# Reshaping a nanobody against transcription factor E

The starting design was a 126-residue nanobody set against the HTH TFE/IIEalpha-type domain of transcription factor E from Thermofilum pendens. Its CDR3 lay across a helix and the neighbouring strands, while CDR1 and CDR2 met the strands alone. All structures and binding outcomes here are computational estimates, and none was measured.

Target sequence: AHEALAEIAGKMFGDNAKKVMMVLASNVEVSDEDLAKDLKMDPPELRKLLNDLFEARLVKYRRARDENIGWYKYYWRITDEPIQ

Starting nanobody: QVQLVESGGGLVQAGGSLRLSCAASGRISSFDVMGWYRQAPGKQRELVAAIFLDGITRYGDFVKGRFTISRGNAKNTVYLQMNSLSVEDTAVYYCAASRFAGPPELVRRPSEFFYWGQGTQVTVSS

Backbone model:
């Protein structure tokens, strides 16, 4: 199931999208900051990719205030909603 | 596909005012940050103003209190009230947005915005 979603993401948005989905498949949820570190991607590039995946209904996110940085962090996970 | 549509541009005399509007077309979730950039011929795009979902705003240094960004009552709508316009404000003004936002100081980087309008021309005559 998750492997198939990663393949679909890869076909739609490229290899980095597949890699993002594989990392999310291995975790309950992951921050975009940690995803960028894990995948060695430039943060703005990763955020654009996550936006594309969200638009395709492959991922969901939640926003939470982080007291340490005084701003919001975004945590991402795979959605089980139908694709297309 | 999500599109941002600007309106309100045009020709105005120096010292005058204009109000730009931007609305998202299509069915979309809310944007956490929306804003305005501008680009004059031969120059790079530069931040004019940005507004976050929580109401925090940021302005380009050149604005110097002359412009005000605000959110409209309609979802994913923003306005830019531009007062005391000068010839140096002549440019194409672009609406920009993102579904999620990093810290406010990052809005000076165009790469932080993933949706862009086609632009509206503002021309200030002397």
């Amino acid at each position: 199931a998750h492997e198939a979603l990663a393949e679909i993401a890869g076909k739609m948005f490229g290899d980095n999208a597949k890699k993002v989905m594989m990392v999310l498949a291995s975790n309950v949820e992951v921050s975009d900051e940690d995803l960028a570190k894990d995948l060695k991607m430039d943060p703005p590039e990763l955020r654009k990719l996550l936006n594309d995946l969200f638009e395709a209904r492959l991922v969901k996110y939640r926003r939470a205030r982080d007291e340490n940085i005084g701003w919001y962090k975004y945590y991402w996970r795979i959605t089980d909603e139908p694709i297309q | 596909q999500v599109q941002l549509v600007e309106s309100g541009g045009g020709l105005v005399q120096a010292g005058g005012s204009l109000r730009l509007s931007c609305a998202a077309s299509g069915r979309i979730s809310s944007f956490d940050v929306m804003g305005w950039y501008r680009q004059a011929p031969g120059k790079q795009r530069e931040l004019v103003a940005a507004i976050f979902l929580d109401g925090i705003t940021r302005y380009g240094d050149f604005v110097k209190g002359r412009f005000t960004i605000s959110r409209g009552n309609a979802k994913n709508t923003v306005y830019l009230q531009m007062n005391s316009l000068s010839v140096e404000d002549t440019a194409v003004y672009y609406c920009a947005a993102s579904r999620f936002a990093g810290p406010p100081e990052l809005v000076r980087r165009p790469s932080e915005f993933f949706y862009w309008g086609q632009g509206t021309q503002v021309t200030v005559s002397s």

Numbering runs sequentially along each chain, not by an antibody scheme. Binder F100 rested against target N51, Y74 and W76, while binder F52, I56 and P104 gathered around target W71. Salt bridges joined binder D32, R99 and E112 to target R63, E55 and R47, respectively. Each candidate was built on, and compared with, the best design so far, and every replacement was in the binder.

## F114W

F114, in CDR3, lay against R47, K48 and N51 on the target helix. With tryptophan there, predicted binding was essentially unchanged, and the starting design was retained.

The larger ring covered the same residues. Elsewhere, binder R27 gained a salt bridge to target E55, while binder A101 lost its backbone hydrogen bonds. Extra aromatic surface apparently offered little here.

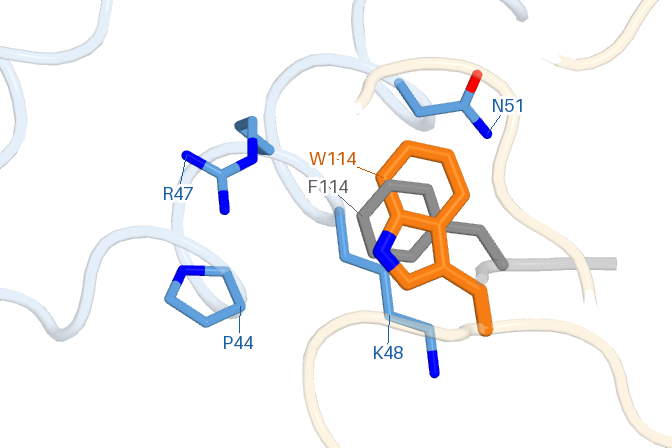
F114W beside target P44, R47, K48 and N51, with the old side chain gray, the new one orange and target residues blue. Throughout, dashed lines are the polar contacts of just the one model drawn; the text follows the consensus of the predictions, so the two can differ.

## Y115D

The adjacent Y115 hydrogen-bonded to target N51 and E55 and also leaned on N51. Replacing it with aspartate was predicted to impair binding, so the tyrosine stayed.

D115 made none of those contacts and placed its negative charge near target E55. Lost hydrogen bonds and repulsion between the carboxylates probably both contributed.

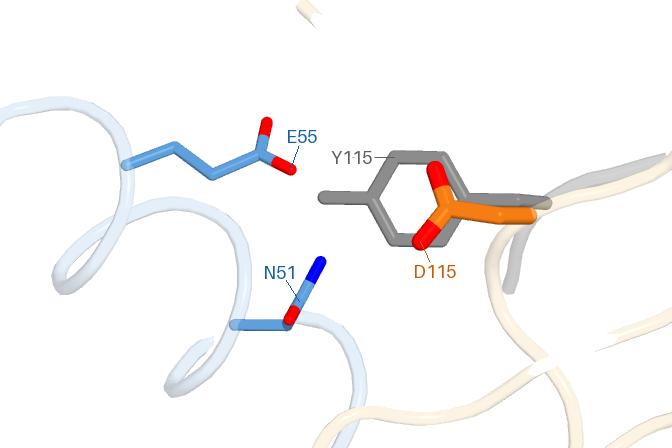
Y115D with target N51 and E55.

## S111E

S111, in CDR3, only grazed target P44. The glutamate candidate scored above the starting design and became the best design so far.

E111 packed against P44, plausibly because its longer chain could bring methylene groups up to the proline ring. It formed no salt bridge, so reach seemed a likelier explanation than charge pairing.

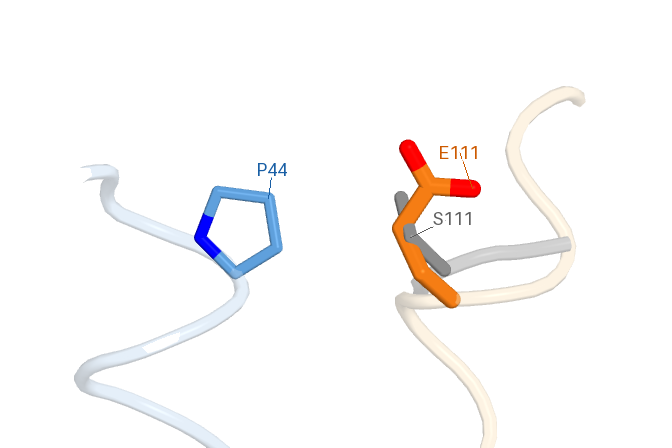
S111E with target P44.

## E112M and F114D

These replacements both faced the target helix, where E112 paired with target R47 and F114 covered target R47, K48 and N51. Together they gave a predicted loss and were dropped.

The nanobody could not be placed reliably, leaving no new contacts to interpret. Removing a salt bridge and a nonpolar side chain at once may have been too much, but their effects could not be separated.

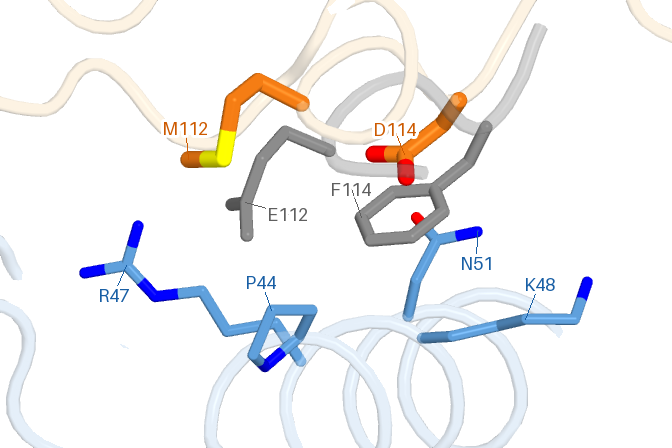
E112M and F114D with target P44, R47, K48 and N51.

## R99P

Near the start of CDR3, R99 lay along target F54 and formed a salt bridge with target E55. Predicted binding was weaker with proline, and the arginine was kept.

P99 touched target N51 instead, and binder A101 lost its backbone hydrogen bond to target Y74. Binder R27 and I28 picked up contacts with target E55, but in this candidate they seemingly did not make up for what the arginine had supplied.

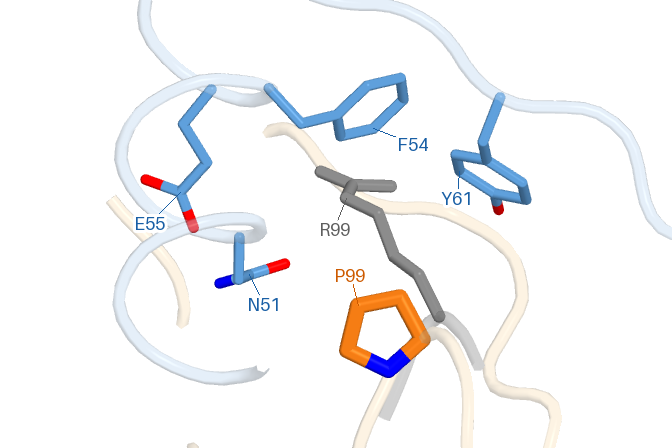
R99P with target N51, F54, E55 and Y61.

## L106D

L106, midway along CDR3, made only glancing contact with target R47. The aspartate candidate scored about level with the best design so far and was not adopted.

D106 remained just as marginal to R47, and no salt bridge formed. The charge was complementary, but the side chain was probably too short to use it.

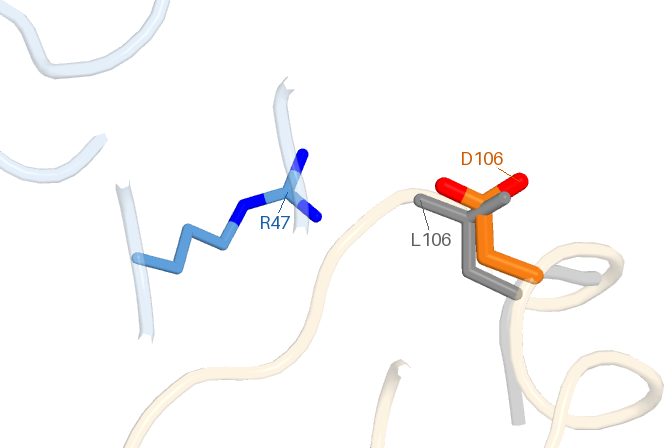
L106D with target R47.

## D54M, F100V and P103F

F100 was by now seated among target R47, N51, Y74 and W76. D54, in CDR2, skimmed target W71 and Y72, and P103, in CDR3, skimmed W71. With all three replaced, the modelled interface deteriorated, and the candidate was set aside.

No dependable pose emerged. Shrinking the well-packed phenylalanine to valine was the natural suspect, though either of the other replacements could have contributed.

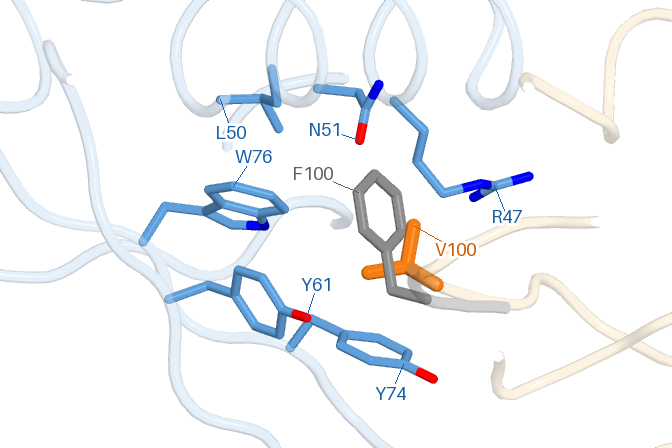
F100V with target R47, L50, N51, Y61, Y74 and W76.

## F100L and P103I

Here leucine took the place of F100 among target R47, N51, Y74 and W76, and isoleucine replaced P103 at the fringe of target W71. This pair scored below the best design so far and was not kept.

L100 still reached R47, Y74 and W76 but no longer N51, while I103 stayed peripheral. The salt bridge between binder D32 and target R63 also disappeared. Leucine may fit this aromatic-lined site less well than a flat ring, although losing the proline could also have loosened the loop.

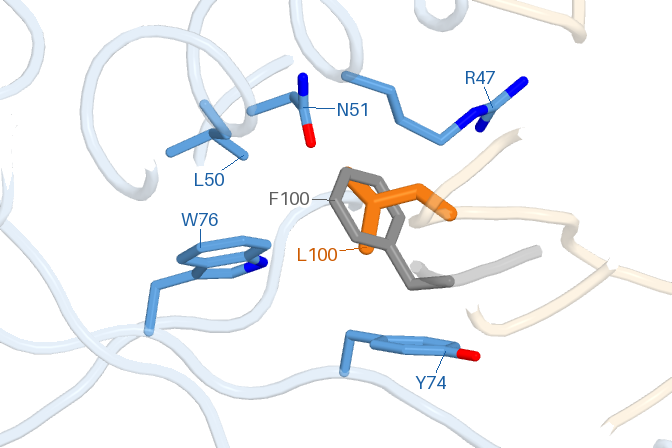
F100L with target R47, L50, N51, Y74 and W76.

## R99P and F114L

Proline again replaced R99, the partner of target F54 and E55, while leucine replaced F114 over target R47, K48 and N51. There was no appreciable predicted gain or loss, and the best design so far stood.

P99 hardly engaged the target, L114 retained K48 and N51, and binder E112 lost its salt bridge. Binder R27, however, settled against target F54 and R57. Since R99P alone had been unfavorable, F114L appeared to offset it, perhaps by letting the nanobody sit a little differently.

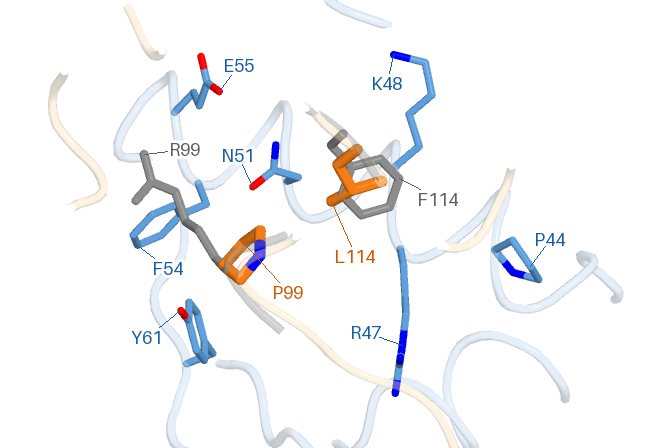
R99P and F114L with target residues including R47, K48, N51, F54 and E55.

## F100L and A101E

This candidate altered both F100, with its packing on target R47, N51, Y74 and W76, and A101, whose backbone hydrogen-bonded to target Y74. The replacements were predicted to impair binding and were discarded.

The nanobody shifted on the target. L100 merely brushed W71 and Y74, and E101 lay against target K73, close to the like charge of the target's D32. Binder F52 and I56 came away from target W71. Because leucine had stayed seated in the earlier F100L candidate, the glutamate was a plausible cause of the shift.

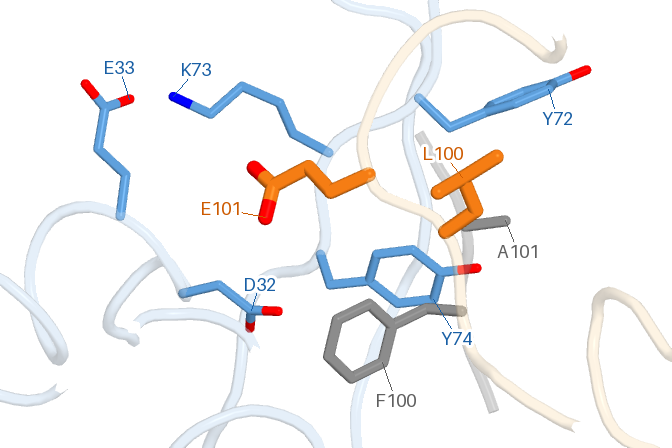
F100L and A101E with target D32, E33, Y72, K73 and Y74, the old binder superimposed on the new pose.

## R99K

Lysine preserved the positive charge with which R99, lying on target F54, had paired with target E55. The result was a predicted loss, so arginine remained.

K99 lay against target Y61 and kept neither original contact. Charge alone was apparently insufficient; arginine's greater reach and flat guanidinium group probably suited the neighbouring ring and carboxylate better.

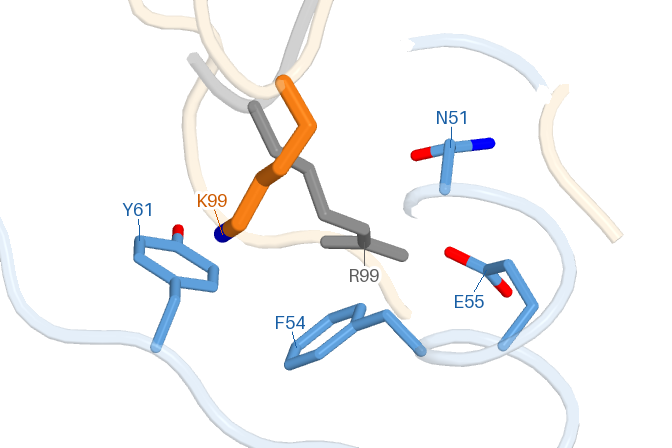
R99K with target N51, F54, E55 and Y61.

## P104N and L106E

In CDR3, P104 rested on target W71, and L106 sat at the edge of target R47. Predicted binding was weaker with asparagine and glutamate in their places, and neither was carried forward.

The contacts did not readily explain this. N104 still met W71, and E106 formed the salt bridge to R47 that aspartate had not. Binder E111 did leave target P44, and that, or the loss of proline's rigidity, may have outweighed the new pairing.

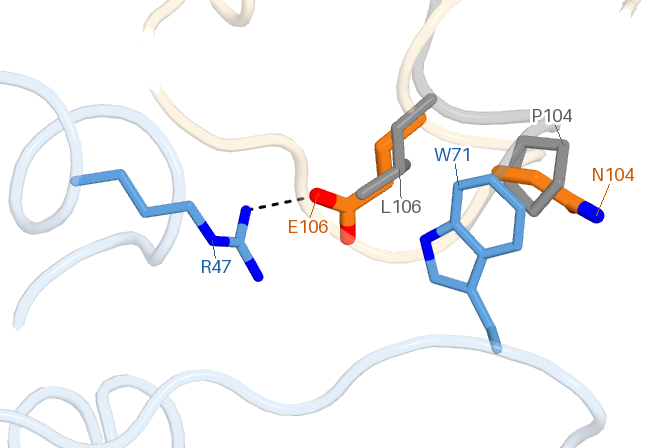
P104N and L106E with target R47 and W71.

## A101P and F114V

A101 offered a backbone hydrogen bond to target Y74, while F114 spread over target R47, K48 and N51. With proline and valine, the modelled interface improved, and both joined S111E in the best design so far.

P101 packed against Y74 in place of the hydrogen bond, and V114 touched N51. Binder F100 now also reached target L50 and Y61, and binder D54 paired with target R65. A stiffer loop and less bulk against the helix may have let F100 seat more fully, though neither replacement was tried alone.

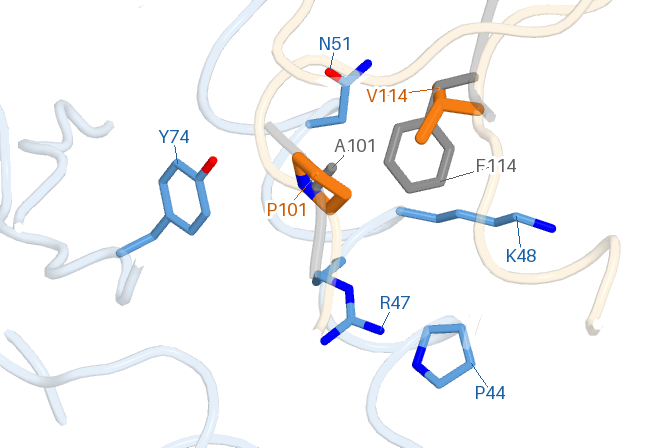
A101P and F114V with target P44, R47, K48, N51 and Y74.

## D54G, I56G and R108D

In CDR2, D54 paired with target R65 and lay on target Y72, while I56 just reached target G70. R108, in CDR3, had no persistent target partner. Replacing all three brought a predicted gain, and they were carried forward together.

None of the new residues held a lasting contact with the target, and binder D32 lost its packing on target R63, so the contacts left the gain unexplained. Glycines might have eased the CDR2 turn, or the altered charge distribution might have helped.

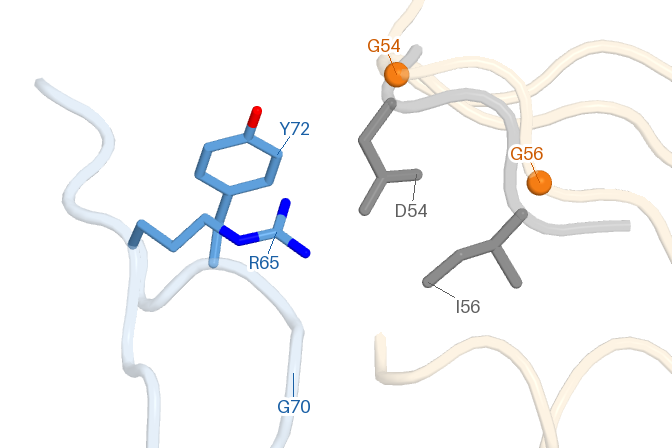
D54G and I56G with target R65, G70 and Y72.

## D32Q and P104V

Binder D32, in CDR1, formed a salt bridge with target R63 and both hydrogen-bonded to and packed against target Y74. P104 still lay on target W71. The candidate with glutamine and valine scored far below the best design so far and was rejected.

Q32 kept the Y74 contacts and touched target Y72, but the salt bridge was gone. V104 stayed on W71, while binder F52 lost W71 and binder L53 lost target R63 and Y72. The missing charge may have loosened the hold on the strands, although both candidates that replaced P104 fared worse, so the proline could have mattered too.

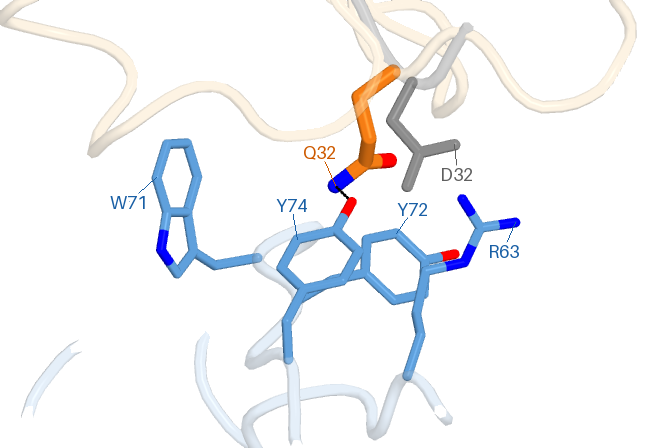
D32Q with target R63, W71, Y72 and Y74.

## The resulting design and what the target favored

The best design overall carried D54G, I56G, A101P, R108D, S111E and F114V. It scored far above the starting design, and its interface was predicted with moderate confidence.

Final nanobody: QVQLVESGGGLVQAGGSLRLSCAASGRISSFDVMGWYRQAPGKQRELVAAIFLGGGTRYGDFVKGRFTISRGNAKNTVYLQMNSLSVEDTAVYYCAASRFPGPPELVDRPEEFVYWGQGTQVTVSS

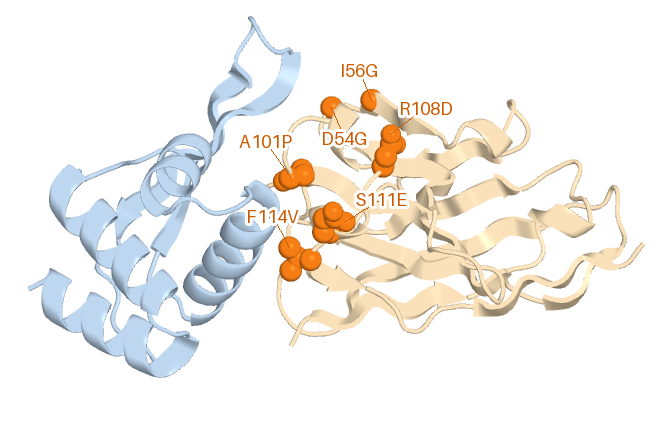
The whole final complex, with the target pale blue, the binder pale orange and side chains that differ from the start as orange spheres.

The predictions favored an aromatic ring at binder position 100, which ended up surrounded by target R47, L50, N51, Y61, Y74 and W76. Every candidate with a smaller aliphatic residue there was predicted to bind more weakly, though each carried other replacements. Nearby, target W71 was held by packing from binder F52, P101 and P104 and by backbone hydrogen bonds from P101 and G102, suggesting a preference for a compact, proline-rich loop.

Around this core, the models favored well-placed polar partners: binder D32 for target R63, E112 for target R47, R99 for target E55 and F54, and Y115 for target N51 and E55. Glutamate at binder position 111 reached target P44 better than serine did. Position 114 accommodated nonpolar side chains of several sizes, and positions 54 and 56 needed no side chain in the final setting.

The predictions argued against placing acidic residues near target E55 or target D32, treating lysine as equivalent to binder R99, or replacing binder D32 and P104 together. Nor did an added salt bridge at the rim guarantee a predicted gain: the favored designs kept F100 seated and its surrounding charge pairs intact.